The target was a DUF1492 domain-containing protein from Bacillota, possibly a single domain of it: MPKSPNRGGSRMEDCIIKIIDLEDKLKEDIERLINLKQEIMEVIRAVPNIEYQTLLEKRYLCFNTWEQISVDMNYSIQHIHRMHSSALKEIVVPS

The starting design was a 64-residue minibinder: MTKEEVKEFFPKITDEELDEIFEQAEKEGIDIDDFVFFAGVLAIVRGDHSKIPDMEEFKEYMAQ

Predicted complex (target, then binder):
């Protein structure tokens, strides 16, 4: 409990308001990242081609390097990048 | 991925926006393929195919 009377109280209130605003912004950022991960997972799971789906899972959900994916799937790095481009076409249809 | 290929995914992208994306990606060591995937997902989820995502949001996601 404050011991001295607040002659305006506005500076303490301003600081509290700024802290609340920062906490709200941080909470929004955390929620956005969690939602983003879930949205990416859902889009990947909708990809019809199983090999493309596997590639995207390894890259964007497991965060594997291109080199690790190349080893895992037994394709060259160059082939993995071509597969990635093909996978993107299944996700984003040109208008 | 070339600038022409990126235009296939984002037909309304301006040449200025495209140049900025490639310049920023080169400066920060970002893989264009990863960024286009991210942008494509956000376009689908958010329903706005004309909007390029925030580079910081992308970097936060890929840093996991």
């Amino acid at each position: 409990m404050p011991k001295s009377p607040n002659r305006g109280g506005s500076r303490m209130e301003d600081c509290i308001i700024k802290i609340i605003d920062l906490e709200d912004k941080l909470k929004e950022d955390i929620e956005r990242l969690i939602n983003l991960k879930q949205e990416i997972m859902e889009v990947i799971r909708a990809v019809p081609n199983i090999e493309y789906q596997t590639l995207l899972e390894k890259r964007y959900l497991c965060f594997n390097t291109w080199e690790q994916i190349s080893v895992d799937m037994n394709y060259s790095i160059q082939h993995i990048h071509r597969m990635h481009s093909s996978a993107l076409k299944e996700i984003v249809v040109p208008s | 991925m070339t600038k022409e290929e990126v235009k296939e995914f984002f037909p309304k992208i301006t040449d200025e926006e495209l140049d900025e994306i490639f310049e920023q990606a080169e400066k920060e060591g970002i893989d264009i393929d990863d960024f286009v995937f991210f942008a494509g997902v956000l376009a689908i989820v958010r329903g706005d195919h004309s909007k390029i995502p925030d580079m910081e949001e992308f970097k936060e996601y890929m840093a996991q």

The site was largely helical, with a hydrophobic surface formed by target Leu36, Ile40, Val43, Ile44, Leu56, Tyr60, Leu88 and Ile91, alongside charged Arg32, Glu39 and Arg59 and the loop residue Phe63. The binder met it mainly through helices 3 and 4. Every statement about binding came from a computed assessment of a predicted structure, and nothing was measured. Each round altered the working design, meaning the best design up to that point.

## Round 1

Val41Ala, Ile44Val and Val45Ala, all in helix 3, were together predicted to improve binding. Binder residue 41 left target Ile40 but kept Val43, and residue 44 moved from target Ile91 to Val43. Binder Leu42 and Arg46 joined residue 45 against target Glu39, suggesting that smaller side chains let the helix settle closer. All three substitutions were carried forward.

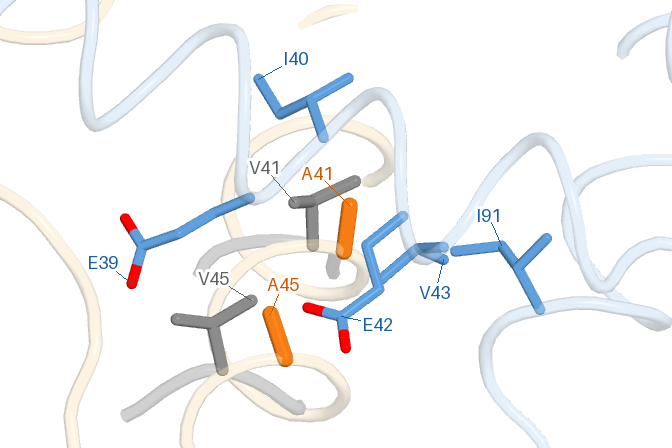
Val41Ala and Val45Ala near target Glu39, Ile40 and Val43, with old side chains gray, new ones orange and target residues blue. Dashes in these pictures mark polar contacts in a single prediction; the discussion ignores those that don't recur across predictions.

## Round 2

Phe9Leu, Phe37Tyr and Tyr61Phe were predicted to impair binding greatly, and the variant could not be placed reliably. Binder Phe37 had occupied a pocket of target Ile40, Ile44, Leu56, Tyr60, Leu88 and Ile91, while Tyr61 had hydrogen-bonded to the backbone of target Tyr60. Burying one hydroxyl or removing the other may have been costly.

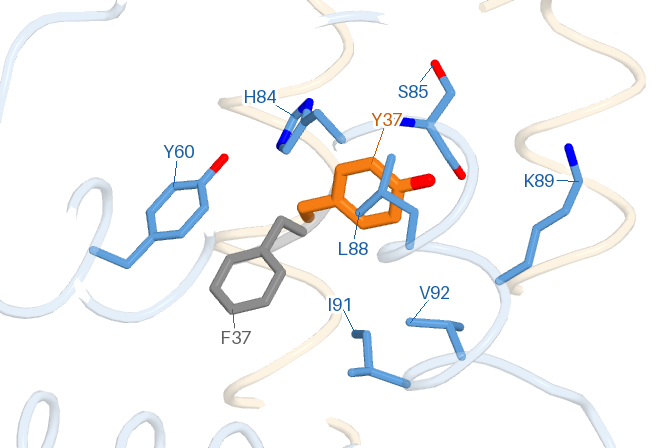
Phe37Tyr overlaid on the earlier pose, near target Tyr60, His84 and Leu88.

## Round 3

A large predicted impairment followed Asp34Ile, Phe37Asp and Ala45Arg in helix 3. No dependable complex emerged. Isoleucine could not reproduce the salt bridge from binder Asp34 to target Arg59, and aspartate at 37 would have brought a charge into hydrophobic surroundings.

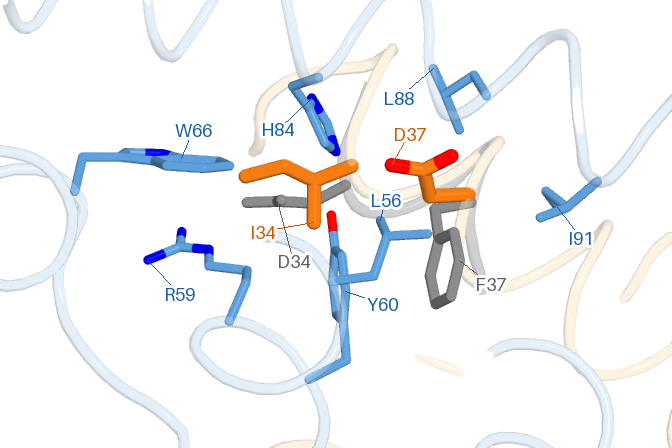
Phe37Asp and Asp34Ile on the earlier pose, with target Arg59, Tyr60 and Leu88.

## Round 4

Phe37Glu, Ala45Gly and Gln64Lys were predicted to impair binding severely, leaving the binder's position uncertain. A carboxylate would have had to shed water to enter the hydrophobic pocket, and glycine may have destabilized helix 3.

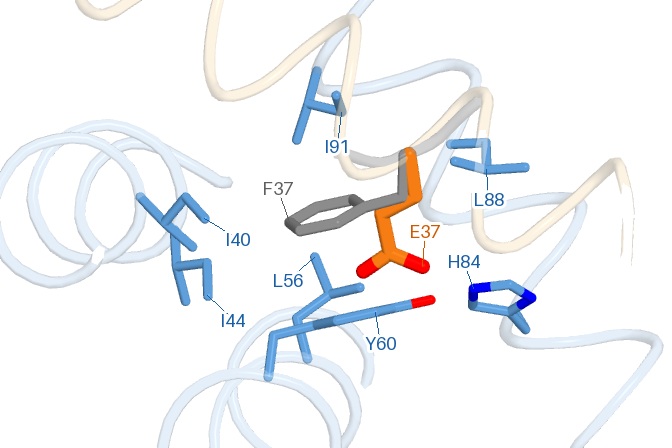
Phe37Glu on the earlier pose, among target Ile40, Leu56 and Leu88.

## Round 5

With Glu8Asp, Phe37Arg and Met62Lys, predicted binding was greatly impaired, and no trustworthy arrangement was found. Binder Glu8 had made no steady contact, whereas Met62 had rested on target Tyr60. Positive charge probably suited the pocket no better than negative charge, although Lys62 may have contributed.

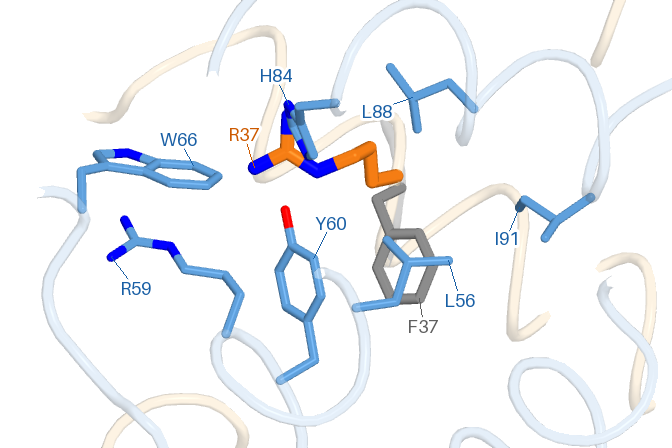
Phe37Arg on the earlier pose, near target Leu56, Arg59 and Tyr60.

## Round 6

Met1Leu, Phe9Val and Phe38Trp were predicted to impair binding sharply. Binder residue 1 now only grazed target Leu88, and residue 9 in helix 1 lost target Val92. Trp38 met target Leu36 and Ile40 as phenylalanine had, so either its bulk or the looser N-terminal packing could have been responsible.

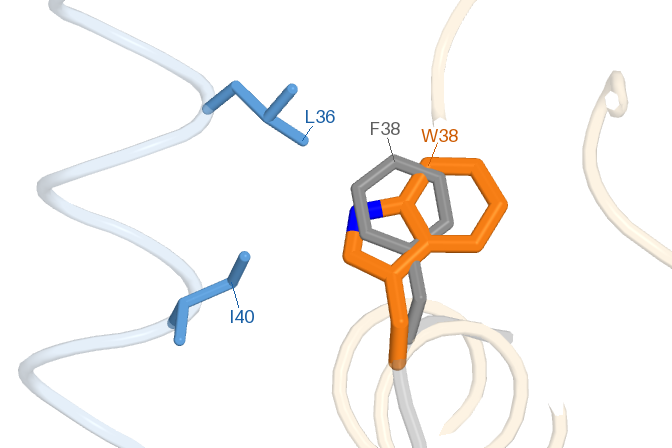
Phe38Trp beside target Leu36 and Ile40.

## Round 7

The combination of Ala41Val, Ala45Val and Ile52Lys was predicted to impair binding. Binder Val41 regained target Ile40, but Phe38 lost that contact and Leu42 left target Leu36 and Glu39. Loop residue 52 stayed off the interface. Despite new contacts at binder Asp31 and Asp33, the branched valines may have propped part of helix 3 away from the target.

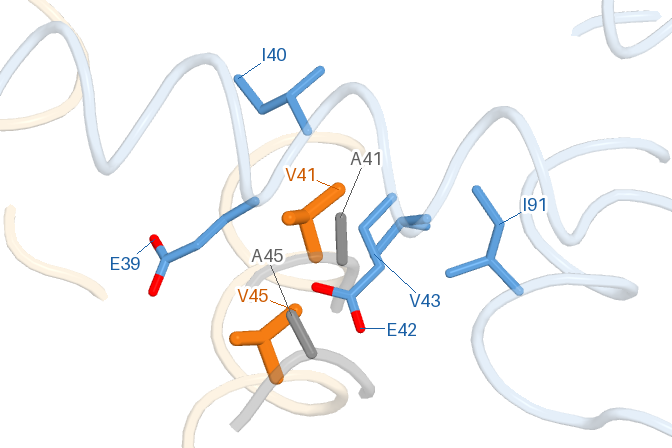
Ala41Val and Ala45Val with target Glu39, Ile40 and Val43.

## Round 8

Asp34Leu, Leu42Lys and Ala45Leu brought a large predicted impairment. Binder Leu34 lay against target Tyr60 and Phe63 but lacked aspartate's salt bridge to Arg59 and hydrogen bond to Tyr60. A new salt bridge from binder Lys42 to target Glu39, and contact between Leu45 and target Val43, apparently did not compensate.

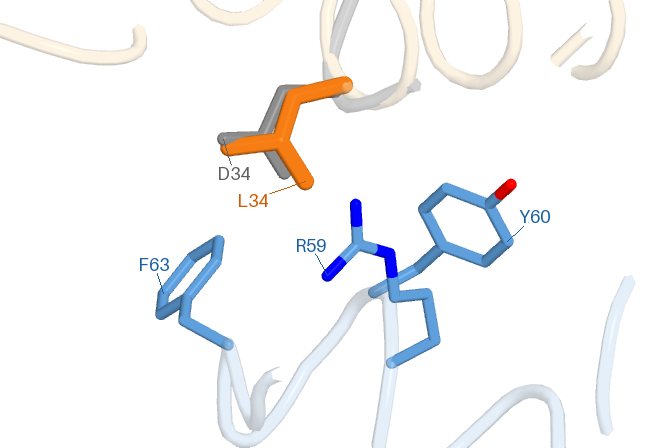
Asp34Leu near target Arg59, Tyr60 and Phe63, with the old binder overlaid on the new pose.

## Round 9

Ala45Arg, Arg46Gly and Glu57Ala were predicted to impair binding greatly. Binder Arg45 formed salt bridges with target Glu39 and Glu42, but the bridge from residue 46 to Glu39 disappeared, and residue 57 in helix 4 scarcely reached target Leu36. These losses, or glycine's flexibility, may have outweighed the new pairing.

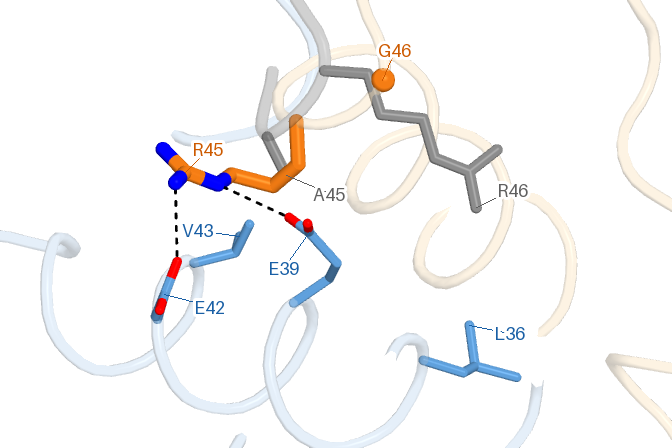
Ala45Arg and Arg46Gly beside target Glu39, Glu42 and Val43.

## Round 10

Predicted binding was strongly impaired by Phe9Tyr, Ala41Ile and Gln64Arg. Binder Tyr9 added contacts with target Leu88 and Lys89, and Arg64 stayed on target Phe63. Ile41 reached target Ile40 while binder Phe37 lost Ile40 and Ile44, suggesting that bulk at 41 disturbed the seating of helix 3.

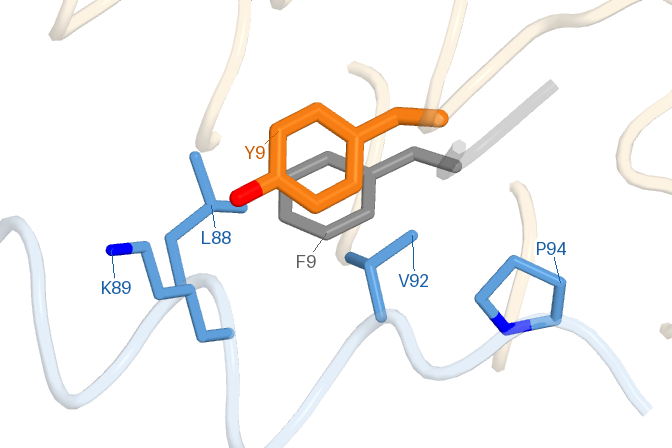
Phe9Tyr with target Leu88, Lys89 and Val92.

## Round 11

Asp31Ile, Glu57Ile and Tyr61Val were predicted to impair binding severely, and the binding geometry was unresolved. Binder Tyr61 in helix 4 had spanned target Leu36, Lys37, Ile40 and Phe63. Valine was probably too short to cover that surface and had no hydroxyl to offer the target backbone.

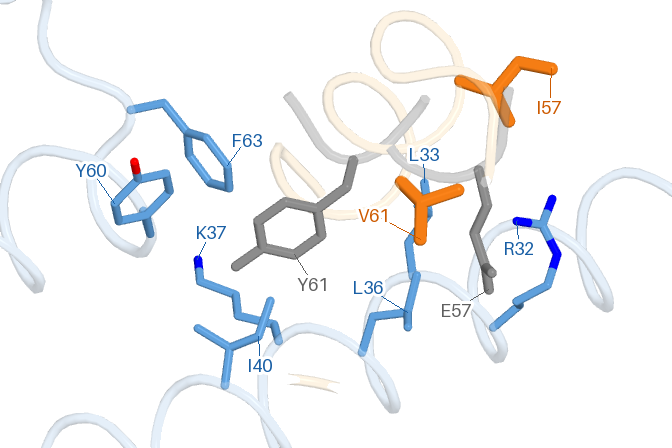
Tyr61Val and Glu57Ile on the earlier pose, near target Leu36, Ile40 and Phe63.

## Round 12

For Phe37Met, Glu57Leu and Tyr61Asp, the prediction was a large impairment, with no reliable placement. Methionine kept position 37 hydrophobic, but aspartate at 61 replaced a broadly packed ring with a small charged group. That was a plausible cause, though it was not tested alone.

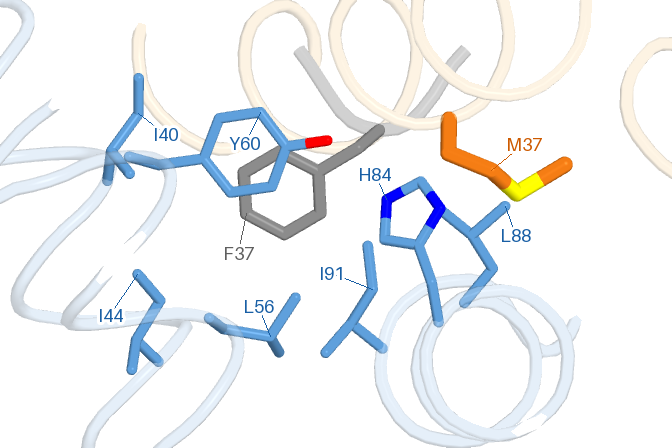
Phe37Met on the earlier pose, among target Ile40, Leu56 and Leu88.

## Round 13

Met1Leu, Asp33Asn and Val36Leu were predicted to impair binding greatly, and the complex could not be modelled with confidence. Binder Met1 and Asp33 had both touched target Leu88, while Val36 had no steady partner. The contacts did not explain so large an effect from such conservative changes.

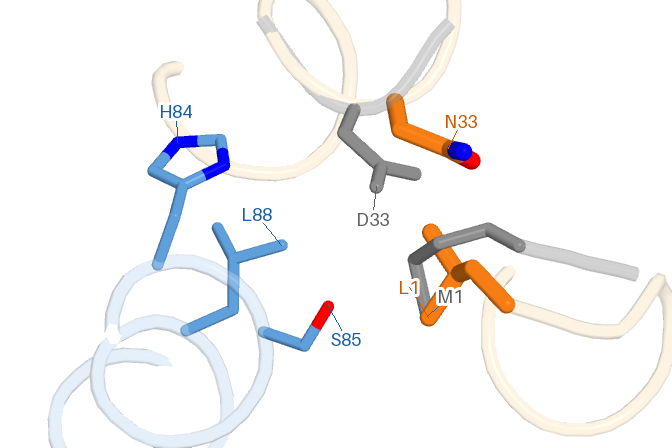
Asp33Asn and Met1Leu on the earlier pose, with target His84, Ser85 and Leu88.

## Round 14

Together, Asp34Glu, Phe37Trp and Met62Trp strongly impaired predicted binding. Binder Glu34 kept the salt bridge to target Arg59 but hydrogen-bonded to Trp66 instead of Tyr60. Both new tryptophans reached additional target residues, yet the binder shifted, suggesting that the larger side chains did not fit the earlier arrangement.

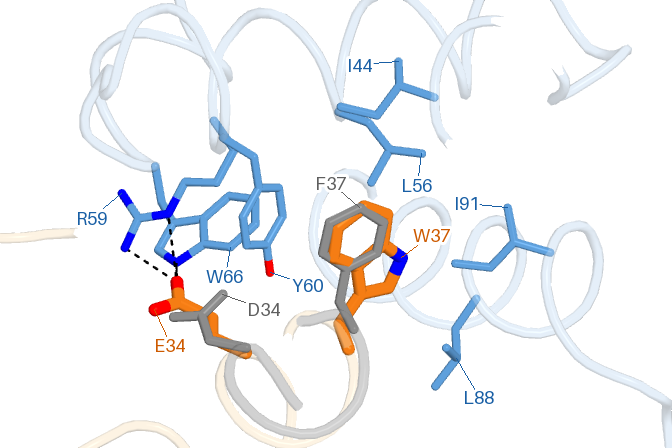
Phe37Trp and Asp34Glu near target Arg59, Tyr60 and Trp66.

## Round 15

Phe9Thr, Glu57Gln and Glu60Ala left predicted binding about unchanged and were not retained. Binder Thr9 met target Leu88 and Lys89 as binder Phe10 took over Val92, and Gln57 stayed on target Leu36. The salt bridge from binder Glu60 to target Arg32 was lost, so it seemed dispensable or offset by other contacts.

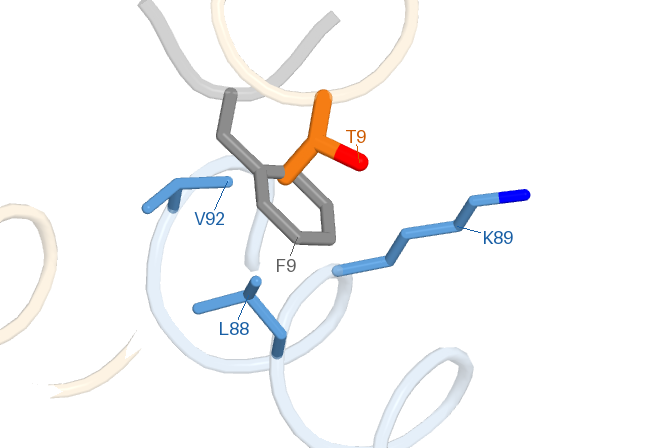
Phe9Thr near target Leu88, Lys89 and Val92, with the old binder overlaid on the new pose.

## Round 16

Lys12Gln, Asp54Ser and Glu57Leu were predicted to improve binding, and all three entered the working design. Loop residues 12 and 54 made no steady target contact before or after. Leucine at 57 plausibly suited target Leu36 better than charged glutamate had, and binder Gln64 gained target Leu33, but no substitution could be credited individually.

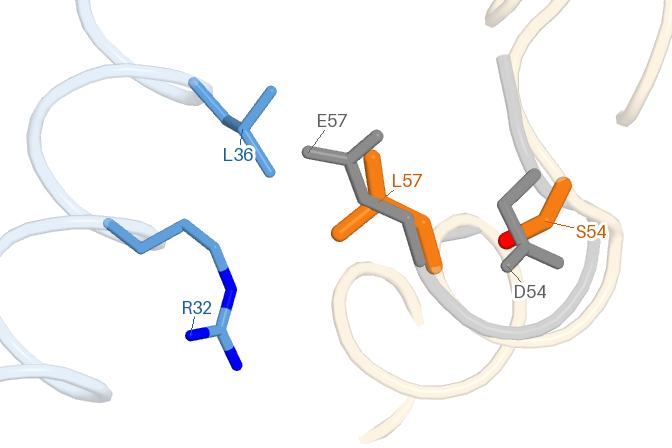
Glu57Leu and Asp54Ser with target Arg32 and Leu36.

## Round 17

Phe9His, Phe10Lys and Ile52Pro impaired predicted binding. Binder residue 9 moved from target Val92 to Leu88 and Lys89, while residues 10 and 52 remained without steady partners. Unlike Phe10 in round 15, Lys10 did not cover the vacated valine, which may explain the difference.

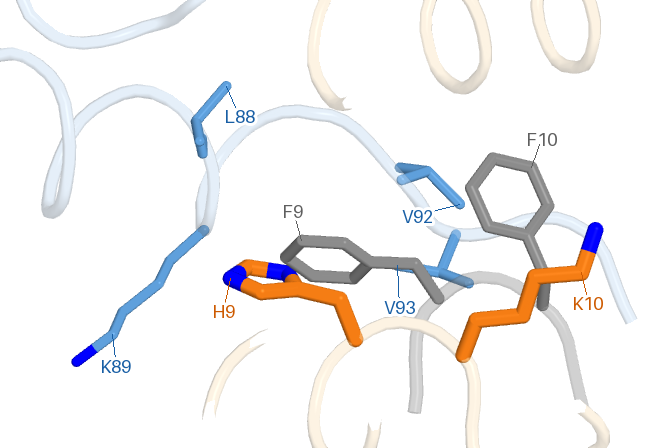
Phe9His and Phe10Lys near target Leu88, Lys89 and Val92.

## Round 18

Asp34Met, Ala45Pro and Tyr61Ile were predicted to impair binding severely, and no convincing pose was obtained. The substitutions removed the groups that had bonded to target Arg59 and Tyr60, and proline may also have distorted helix 3.

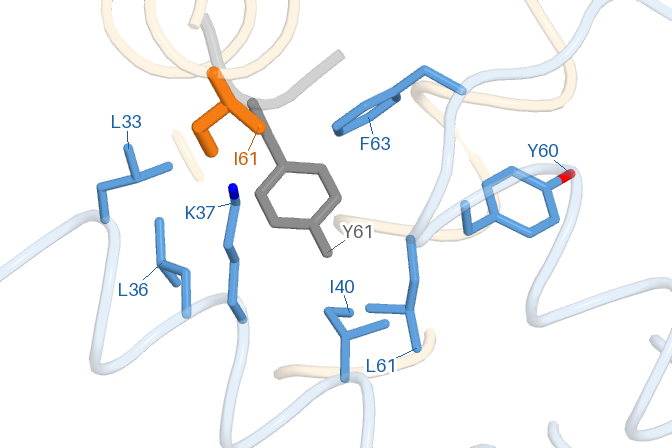
Tyr61Ile with target Leu36, Ile40, Tyr60 and Phe63.

## Round 19

Asp33Glu, Phe37Gly and Met62Ile made little difference to predicted binding and were not adopted. Glycine all but vacated the pocket, while Ile62 kept target Arg59 and Tyr60. Binder Glu33 gained a hydrogen bond to target Ser85, Asp34 added a backbone hydrogen bond with target Tyr60, and Phe38 also reached that tyrosine. These gains may have offset the missing ring.

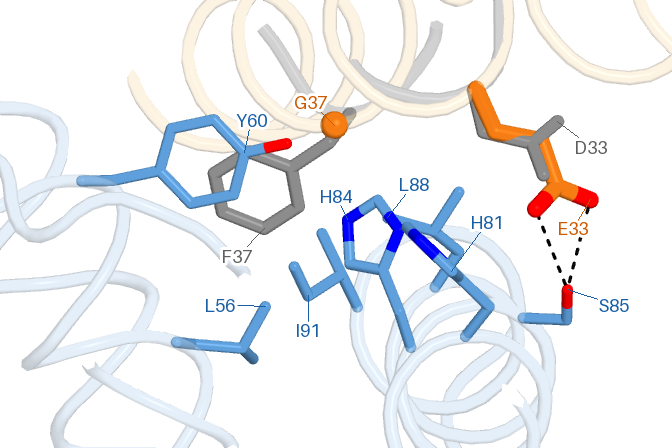
Phe37Gly and Asp33Glu near target Tyr60, Ser85 and Leu88.

## Final design

The best design came from round 16 and carried Lys12Gln, Val41Ala, Ile44Val, Val45Ala, Asp54Ser and Glu57Leu. Its interface was modelled with confidence, and its predicted binding was greatly improved over the start.

Its sequence was: MTKEEVKEFFPQITDEELDEIFEQAEKEGIDIDDFVFFAGALAVARGDHSKIPSMELFKEYMAQ

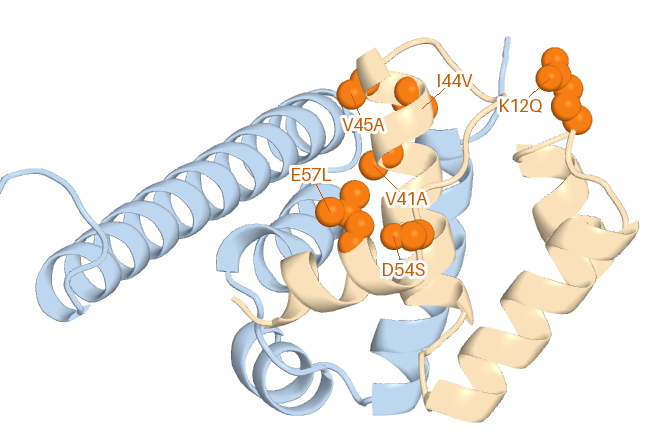
The final complex, with the target pale blue, the binder pale orange and side chains that differ from the start as orange spheres.

## Preferences of the site

Because substitutions always came in groups, the preferences at single positions were inferred. The predictions favored aspartate at binder position 34, bonding to target Arg59 and Tyr60, and tyrosine at 61, covering target Leu36, Lys37, Ile40 and Phe63 while bonding to the Tyr60 backbone. Every variant altering either fared far worse. Phenylalanine at 37 suited the hydrophobic pocket but was not indispensable: glycine was tolerated alongside new contacts nearby, whereas charged residues, larger rings and methionine appeared only in strongly disfavored variants.

Around this center, the predictions favored small side chains facing target Glu39 and Val43, namely alanine at 41 and 45 with valine at 44, together with Arg46 pairing with Glu39. They also favored leucine at 57 against target Leu36, methionine at 1 against target Leu88, and a phenylalanine covering target Val92. They argued against charge in the pocket, added bulk at 41 or 45, and loss of the polar bonds at 34 and 61.